Mutations in a minibinder designed against an SF4 helicase domain-containing protein

The target was an SF4 helicase domain-containing protein from Lachnospiraceae.

Target sequence: MIFLAGSEASGKTKKAFAYGWKERKTSEDGVLLFSLQHEKKEMWKILQSMYGQEELSKIEIDDTPAIMVERMAEIIAQKAENGAISVFVIDEVPMMTSRKNFTDRKEELRYMIGLLKKCEKKERVVIVAVIPVSKYCTEMQKKKEVSTCYGEIEKPENCLVFV

Starting binder sequence: MTPDDAEKVEAARKFAHWHAPAGAGEAFILKTLRRVLKQSDNPEYVALVREIMAGVRAYHRELNRRNQ

The two are predicted to dock like this:
Amino acid sequence: MIFLAGSEASGKTKKAFAYGWKERKTSEDGVLLFSLQHEKKEMWKILQSMYGQEELSKIEIDDTPAIMVERMAEIIAQKAENGAISVFVIDEVPMMTSRKNFTDRKEELRYMIGLLKKCEKKERVVIVAVIPVSKYCTEMQKKKEVSTCYGEIEKPENCLVFV
Amino acid sequence: MTPDDAEKVEAARKFAHWHAPAGAGEAFILKTLRRVLKQSDNPEYVALVREIMAGVRAYHRELNRRNQ
């Protein structure tokens, strides 16, 4: 599972999608975007600026706001089964919810990420997870004004940072 | 309302619960909740999501009052 961390101004949505596009198993495979920040219509306008009609025909968008991670995993399994989708992009992780009850948001985020890692391995797909960059992550790069690194997300493995 | 609608309402409640006290702005939270509001035309669904949104507004009004 690959994490892409960026500020709102970094173009992280476009960069994450472009990264996921390259991770398809074949050029015939598609990508599903879980667009948690943007409505489907808005997101299509962004993608239409990036790709032609042939590429767009291989793209799916699920814009269910505040989607429960368990439902997301069900969708991933369903879409992976028919073989047309090999990459899933999540924009962005902190906007998910879960069916389980937690008193600590960090524990819920850990649970949700763990569930997605298991799903990725089981379904043999690539998940690209977009996460926020805190002042801490920016300070690690620039040594200034850091409060938290990844919006209550524990240090991610395989993380690319865009500022 | 359907079981699918009920799950979306519960997701909205949990989203508001986590983000309102975490320092997320009222406008950010309400933007997401307005998207949830659009997911069903069912009158019960709409009423429940609007109730969640009203709760977010009331929370931020009380927070502002205490900081005076």
């Amino acid at each position: 599972m690959i994490f892409l961390a960026g500020s709102e101004a970094s173009g992280k949505t476009k960069k994450a999608f472009a990264y996921g596009w390259k991770e398809r198993k074949t050029s015939e495979d598609g990508v599903l975007l879980f667009s948690l920040q943007h409505e489907k219509k808005e997101m299509w306008k962004i993608l239409q600026s990036m790709y032609g009609q042939e590429e767009l025909s291989k793209i799916e968008i699920d814009d269910t706001p505040a989607i429960m991670v368990e439902r997301m995993a069900e969708i991933i399994a369903q879409k992976a089964e028919n073989g047309a989708i090999s990459v899933f992009v999540i924009d962005e992780v902190p906007m998910m919810t879960s069916r389980k009850n937690f008193t600590d948001r960090k524990e819920e985020l850990r649970y949700m990420i763990g569930l997605l890692k298991k799903c990725e391995k089981k379904e043999r797909v690539v998940i690209v997870a977009v996460i926020p960059v805190s002042k801490y992550c920016t300070e690690m790069q620039k040594k200034k004004e850091v409060s938290t690194c990844y919006g209550e997300i524990e240090k991610p493995e395989n993380c690319l940072v865009f500022v | 309302m359907t079981p699918d609608d009920a799950e979306k309402v519960e997701a909205a409640r949990k989203f508001a619960h986590w983000h309102a006290p975490a320092g997320a702005g009222e406008a950010f939270i309400l933007k997401t909740l307005r998207r949830v509001l659009k997911q069903s035309d069912n009158p019960e669904y709409v009423a429940l999501v609007r109730e969640i949104m009203a709760g977010v507004r009331a929370y931020h009004r009380e927070l502002n009052r205490r900081n005076q």

All structures and binding effects described here are computed predictions that only experiments could confirm.

The first mutant changed binder glutamate 7 to arginine and arginine 35 to glutamate, and was computed to be strongly unfavorable. In the starting design, Glu7 on helix 1 lay against target Met68 and formed a salt bridge with target Arg99. Arg35 on helix 2 hydrogen-bonded to the target backbone at Ser35, Leu36 and Asp63 and rested against Glu39 and Pro65. The mutant could not be placed reliably on the target. Each reversal probably brought like charges together, although their effects were not separated.

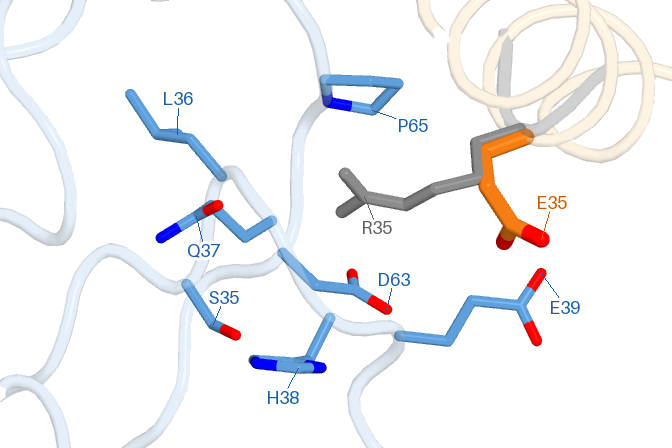
Arginine 35 to glutamate, overlaid on the earlier pose near target Ser35, Leu36, Glu39 and Asp63, with the old side chain gray, the new one orange and target residues blue. These views use one predicted model apiece and draw its polar contacts as dashes; the text follows the consensus of the predictions, so the two can differ.

Changing binder arginine 35 to lysine and valine 36 to histidine was computed to be unfavorable. Lys35 bonded to the target backbone at His38 and Asp63 but no longer at Ser35 and Leu36, while His36, like the valine, lay against target Pro65. A lysine amine may be unable to span the backbone groups reached by arginine's broad guanidinium, though the histidine could also have contributed.

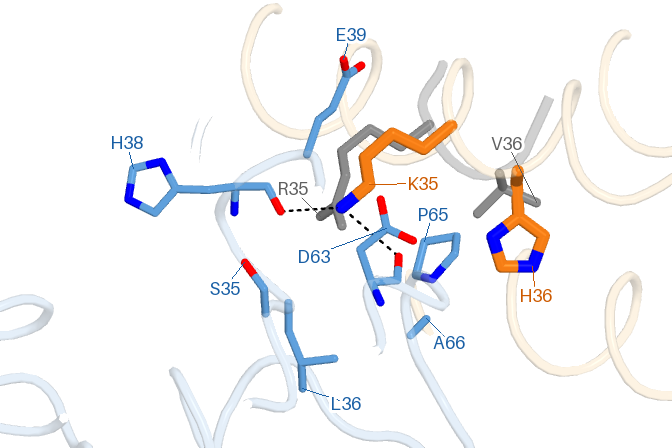
Arginine 35 to lysine and valine 36 to histidine, with target Ser35, Leu36, His38, Asp63 and Pro65.

Mutation of binder alanine 11 to arginine was computed to be highly unfavorable. The alanine, on helix 1, sat against target Ala66 and Met68. Arginine kept those contacts and added a hydrogen bond to the backbone of target Pro65, so the contacts alone did not explain the penalty. A long, charged side chain was probably hard to accommodate in this close, nonpolar spot.

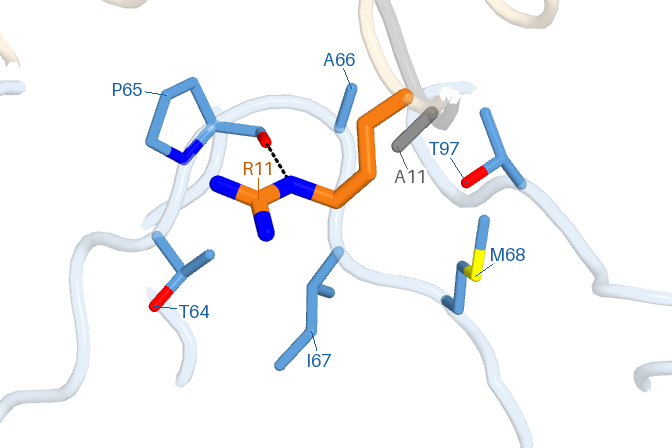
Alanine 11 to arginine, with target Pro65, Ala66, Met68 and Thr97.

Binder glutamine 39 to tyrosine was also computed to be unfavorable. Both side chains rested on target Pro65 from helix 2, so the ring found no new partner, and binder Arg35 lost its bond to the backbone of target Ser35. The added bulk may have disturbed that neighboring arginine.

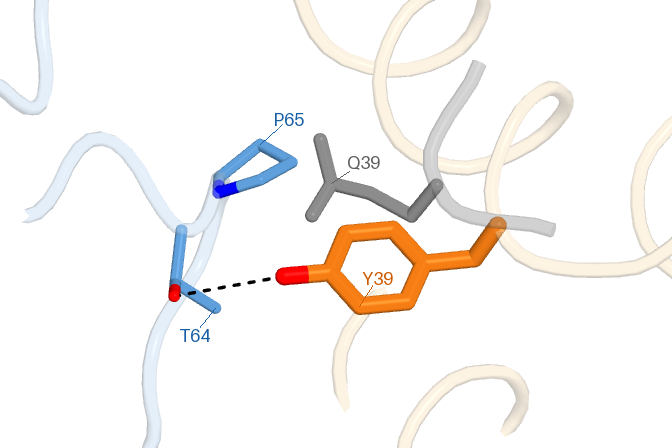
Glutamine 39 to tyrosine, with target Thr64 and Pro65.

An unfavorable effect was computed for binder lysine 14 to glycine. From helix 1, the lysine had lain along target Thr97, bonded to the backbone of Ser98 and Lys100, and paired with Glu108. Glycine only grazed Thr97. Binder Glu10, Arg35 and Lys38 also lost contacts with target Met68, Ser35 and Glu39, respectively. Removing the amine, and perhaps loosening the helix, appeared to affect both binding helices.

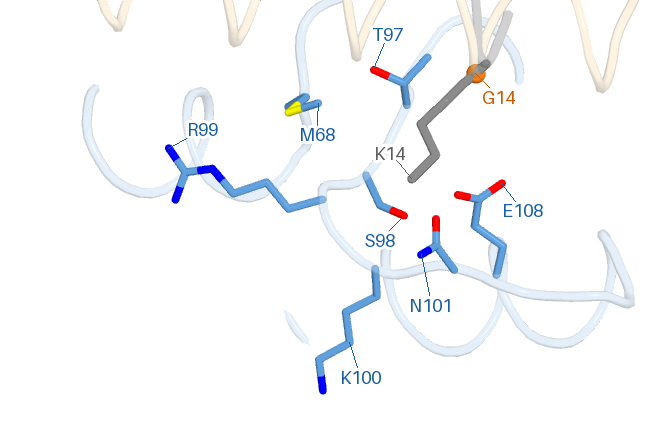
Lysine 14 to glycine, with target Thr97, Ser98, Lys100 and Glu108.

Changing binder alanine 6 to lysine was computed to be neutral and was not retained. Neither residue made lasting contact with the target from this helix 1 position. Binder Lys14 exchanged its salt bridge to target Glu108 for a hydrogen bond to Asn101, apparently at little cost.

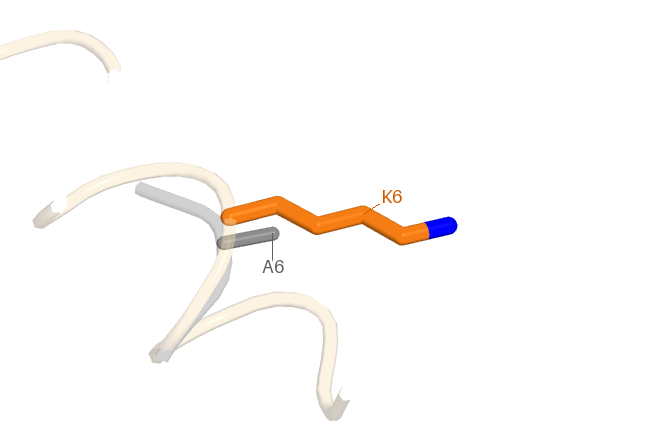
Alanine 6 to lysine, with no target residue close enough to be drawn.

The mutant combining binder glutamate 10 to alanine with lysine 14 to isoleucine was computed to be unfavorable. Glu10 had leaned on target Met68, which alanine scarcely reached. Ile14 preserved the contact with target Thr97 but lost all of the lysine's polar interactions. Together with the glycine mutant, this suggested that nonpolar contact could not replace the amine, although the shorter residue 10 may have shared the cost.

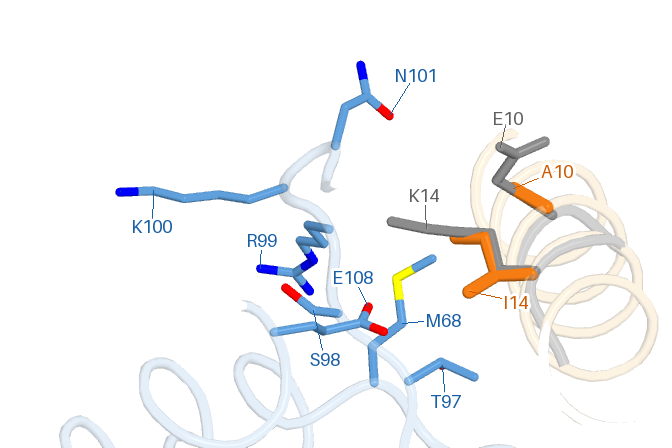
Lysine 14 to isoleucine and glutamate 10 to alanine, with target Met68, Thr97, Ser98, Lys100 and Glu108.

Binder aspartate 5 to glutamate together with lysine 8 to tyrosine was computed to be favorable, and this mutant became the template for further mutations. Both positions lay on helix 1, and neither had held a stable target contact. Glu5 still had none, and Tyr8 only brushed target Thr64 and Arg71. However, binder Asp4 and Glu7 gained salt bridges to Arg71, while Lys14 moved from target Glu108 to Asn101. Removing the positive charge at position 8 may have let Arg71 approach the acidic residues, but neither mutation was made alone.

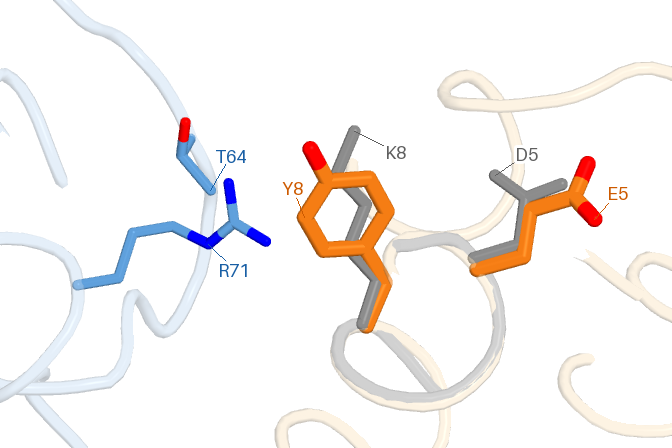
Lysine 8 to tyrosine and aspartate 5 to glutamate, with target Thr64 and Arg71.

On the new template, binder tyrosine 8 to leucine with alanine 11 to glycine was computed to be strongly unfavorable. Leu8 settled against target Pro65, whereas Gly11 made only glancing contact with target Ala66, Met68 and Thr97. Binder Lys14 returned from target Asn101 to Glu108. Loss of the alanine methyl group plausibly left a gap and weakened the helix, though an effect of the leucine could not be excluded.

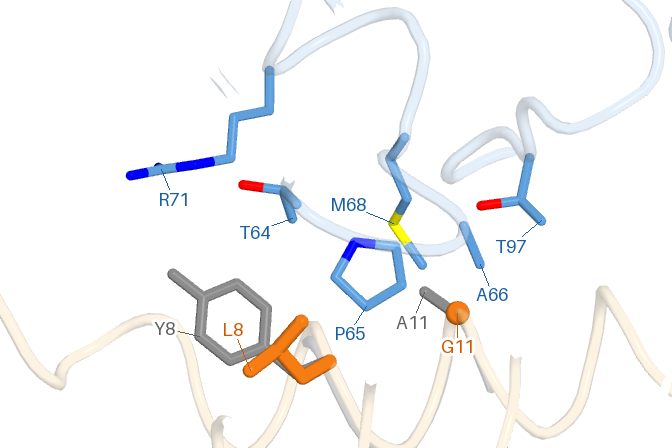
Alanine 11 to glycine and tyrosine 8 to leucine, with target Pro65, Ala66, Met68 and Thr97.

Changing binder alanine 11 to leucine and phenylalanine 15 to isoleucine was computed to be very unfavorable. Phe15, a helical turn beyond Ala11, had covered target Ala66 and Met95. Both new side chains met target Thr97 instead, and the binder shifted. Its Phe28 gained contact with target Pro94, and its Lys31 with Gln37 and Met95, but Asp4 and Glu7 lost target Arg71, and Glu7 also left Met68. Hydrophobic character thus seemed insufficient without the original shapes.

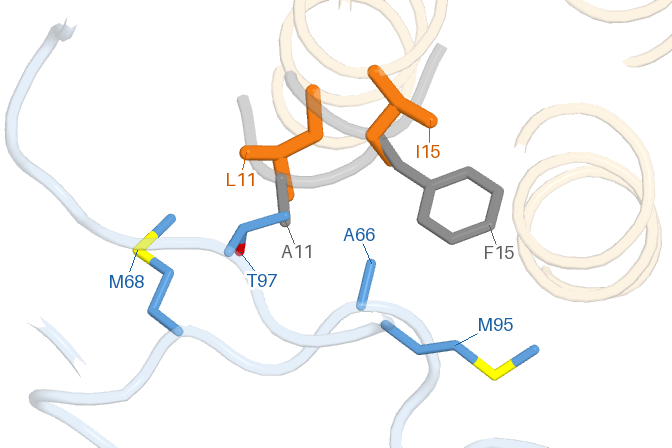
Alanine 11 to leucine and phenylalanine 15 to isoleucine, with target Ala66, Met68, Met95 and Thr97.

A strongly unfavorable effect was computed for binder phenylalanine 15 to glutamine combined with lysine 38 to tyrosine. Gln15 touched target Ala66 and Thr97 and bonded to the Met95 backbone, replacing the ring's packing on that methionine. On helix 2, Tyr38 gave up the lysine's salt bridge to target Glu39 and found no lasting partner. Binder Arg35 lost target Ser35, and new contacts from binder Tyr8 and Lys14 did not compensate. The lost aromatic packing, the lost charge pair or both could have been responsible.

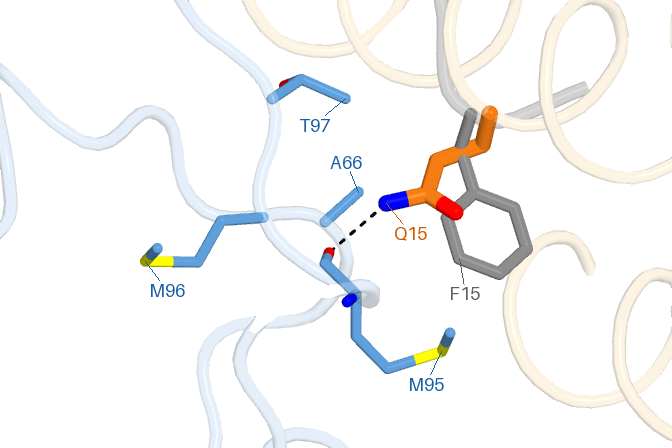
Phenylalanine 15 to glutamine, with target Ala66, Met95 and Thr97.

Binder alanine 11 to valine with alanine 22 to leucine was likewise computed to be highly unfavorable. Residue 22 had no persistent target contact in either form. Val11 kept target Ala66 and Met68 and added Thr97, but binder Asp4 and Glu7 separated from target Arg71, and Glu10 from Met68. Binder Tyr8 and Lys14 gained bonds to the target's Pro65 backbone and Glu108. The branched valine was the likelier cause, perhaps by levering the start of helix 1 away.

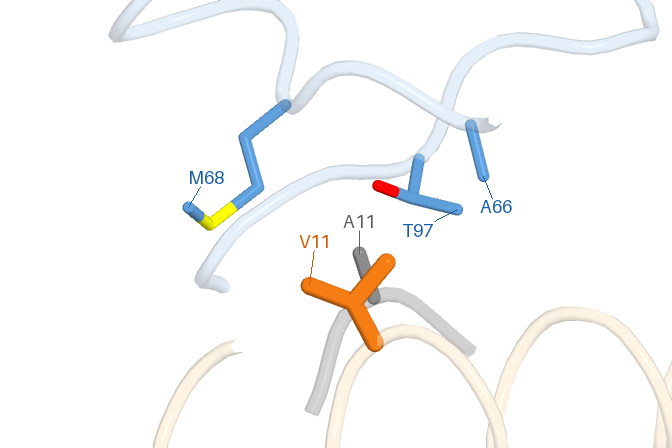
Alanine 11 to valine, with target Ala66, Met68 and Thr97.

Mutating binder valine 46 to arginine was computed to make little difference, and the template was kept. Neither side chain engaged the target from helix 3, consistent with a position outside the interface that tolerated charge.

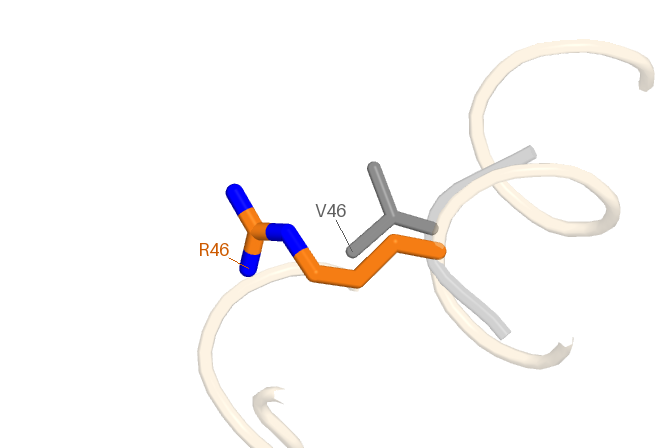
Valine 46 to arginine, with no target residue near enough to be shown.

The pairing of binder tryptophan 18 to methionine and arginine 35 to threonine was computed to be strongly unfavorable. Trp18 on helix 1 had lain across target Phe102 through Arg105 and hydrogen-bonded to Glu108. In the template, Arg35 bonded to the target backbone at Ser35, Leu36, His38 and Asp63. No dependable binding pose emerged for the mutant. Methionine lacks the flat ring and NH donor of indole, and threonine lacks arginine's reach and charge, so both helices may have lost an anchor.

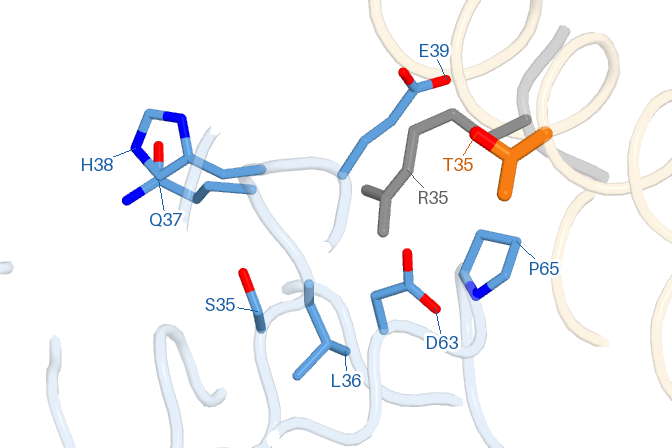
Arginine 35 to threonine, overlaid on the earlier pose near target Ser35, Leu36, His38 and Asp63.

Binder proline 21 to lysine was computed to be favorable and was carried into the template. The proline, near the end of helix 1, had no stable target contact, and the lysine only skimmed target Thr103. So marginal a contact did not readily explain the gain. Replacing proline may have eased the backbone near Trp18, or the positive charge may have suited nearby target Asp104.

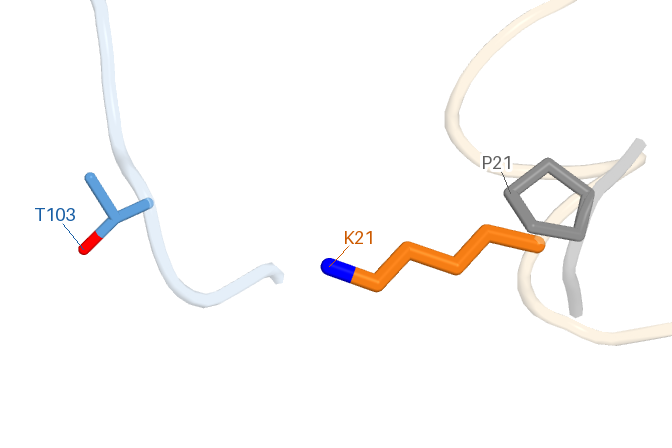
Proline 21 to lysine, with target Thr103.

Changing binder alanine 11 to isoleucine was computed to be very unfavorable. Ile11 met target Met68 and Thr97 but lost Ala66. As with valine, binder Asp4 and Glu7 parted from target Arg71 and Glu10 from Met68, and added contacts from binder Tyr8 and Lys14 did not make up for this. This single mutation showed that a larger nonpolar residue was enough to cause the penalty. Since the glycine-containing mutant also fared poorly, the site appeared to fit a methyl group closely.

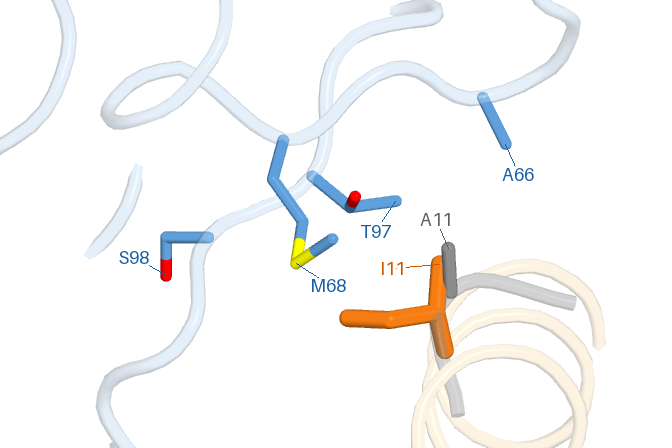
Alanine 11 to isoleucine, with target Ala66, Met68 and Thr97.

Binder tyrosine 8 to alanine was computed to be essentially neutral and was not adopted. The light contacts with target Thr64 and Arg71 disappeared, so the ring seemed dispensable. The earlier gain therefore more likely came from removing Lys8, from introducing Glu5, or from both.

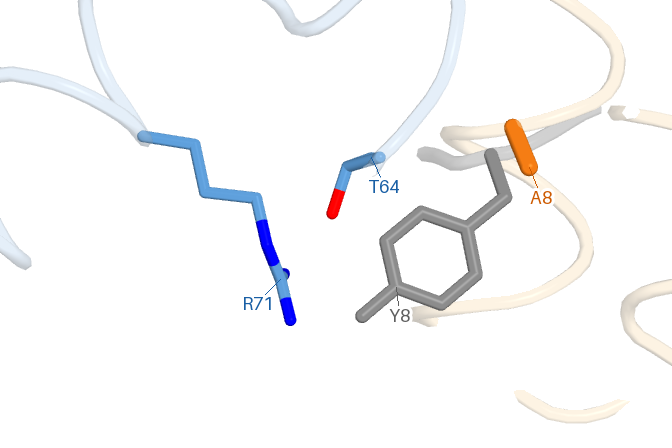
Tyrosine 8 to alanine, with target Thr64 and Arg71.

The best design carried aspartate 5 to glutamate, lysine 8 to tyrosine and proline 21 to lysine. It was computed to be much more favorable than the starting design, and its interface was predicted with confidence.

Final binder sequence: MTPDEAEYVEAARKFAHWHAKAGAGEAFILKTLRRVLKQSDNPEYVALVREIMAGVRAYHRELNRRNQ

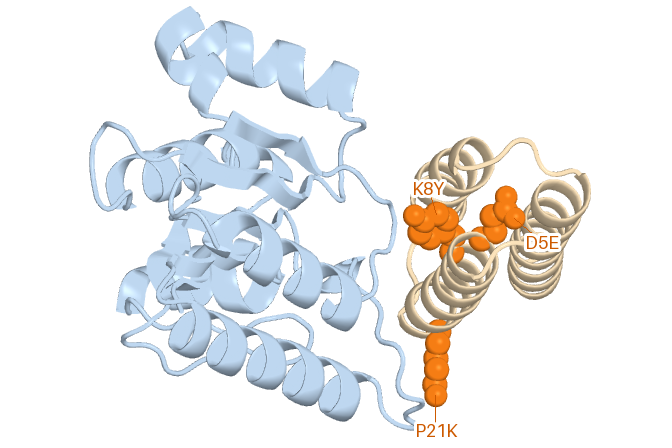
The final complex, with the target pale blue, the binder pale orange and side chains that differ from the start as orange spheres.

Overall, the predictions favored keeping the central contacts and making changes at their edges. On binder helix 1, they favored alanine at position 11 against target Ala66 and Met68, and lysine at 14 to bond to the target's Ser98 to Asn101 loop. Aromatic Phe15 over target Met95 and Trp18 beside target Thr103 to Glu108 also appeared important, although each was changed only in double mutants. Acidic Asp4 and Glu7 matched target Arg71, with Glu7 also pairing with Arg99 and joining Glu10 against Met68. An uncharged residue at 8 seemed suitable, and lysine was preferred to proline at 21.

On helix 2, the predictions supported arginine at 35 for the target backbone around Ser35 and Asp63, lysine at 38 opposite target Glu39, and Val36 and Gln39 against target Pro65, with only Gln39 tested alone. Binder His19 and Phe28, which met target Pro94 and Met95, were never varied. The changes to avoid, on these predictions, were enlarging or removing the side chain at 11, removing the amine at 14, placing tyrosine at 39, and replacing the aromatic or charged contact residues, even where the substitution created new contacts.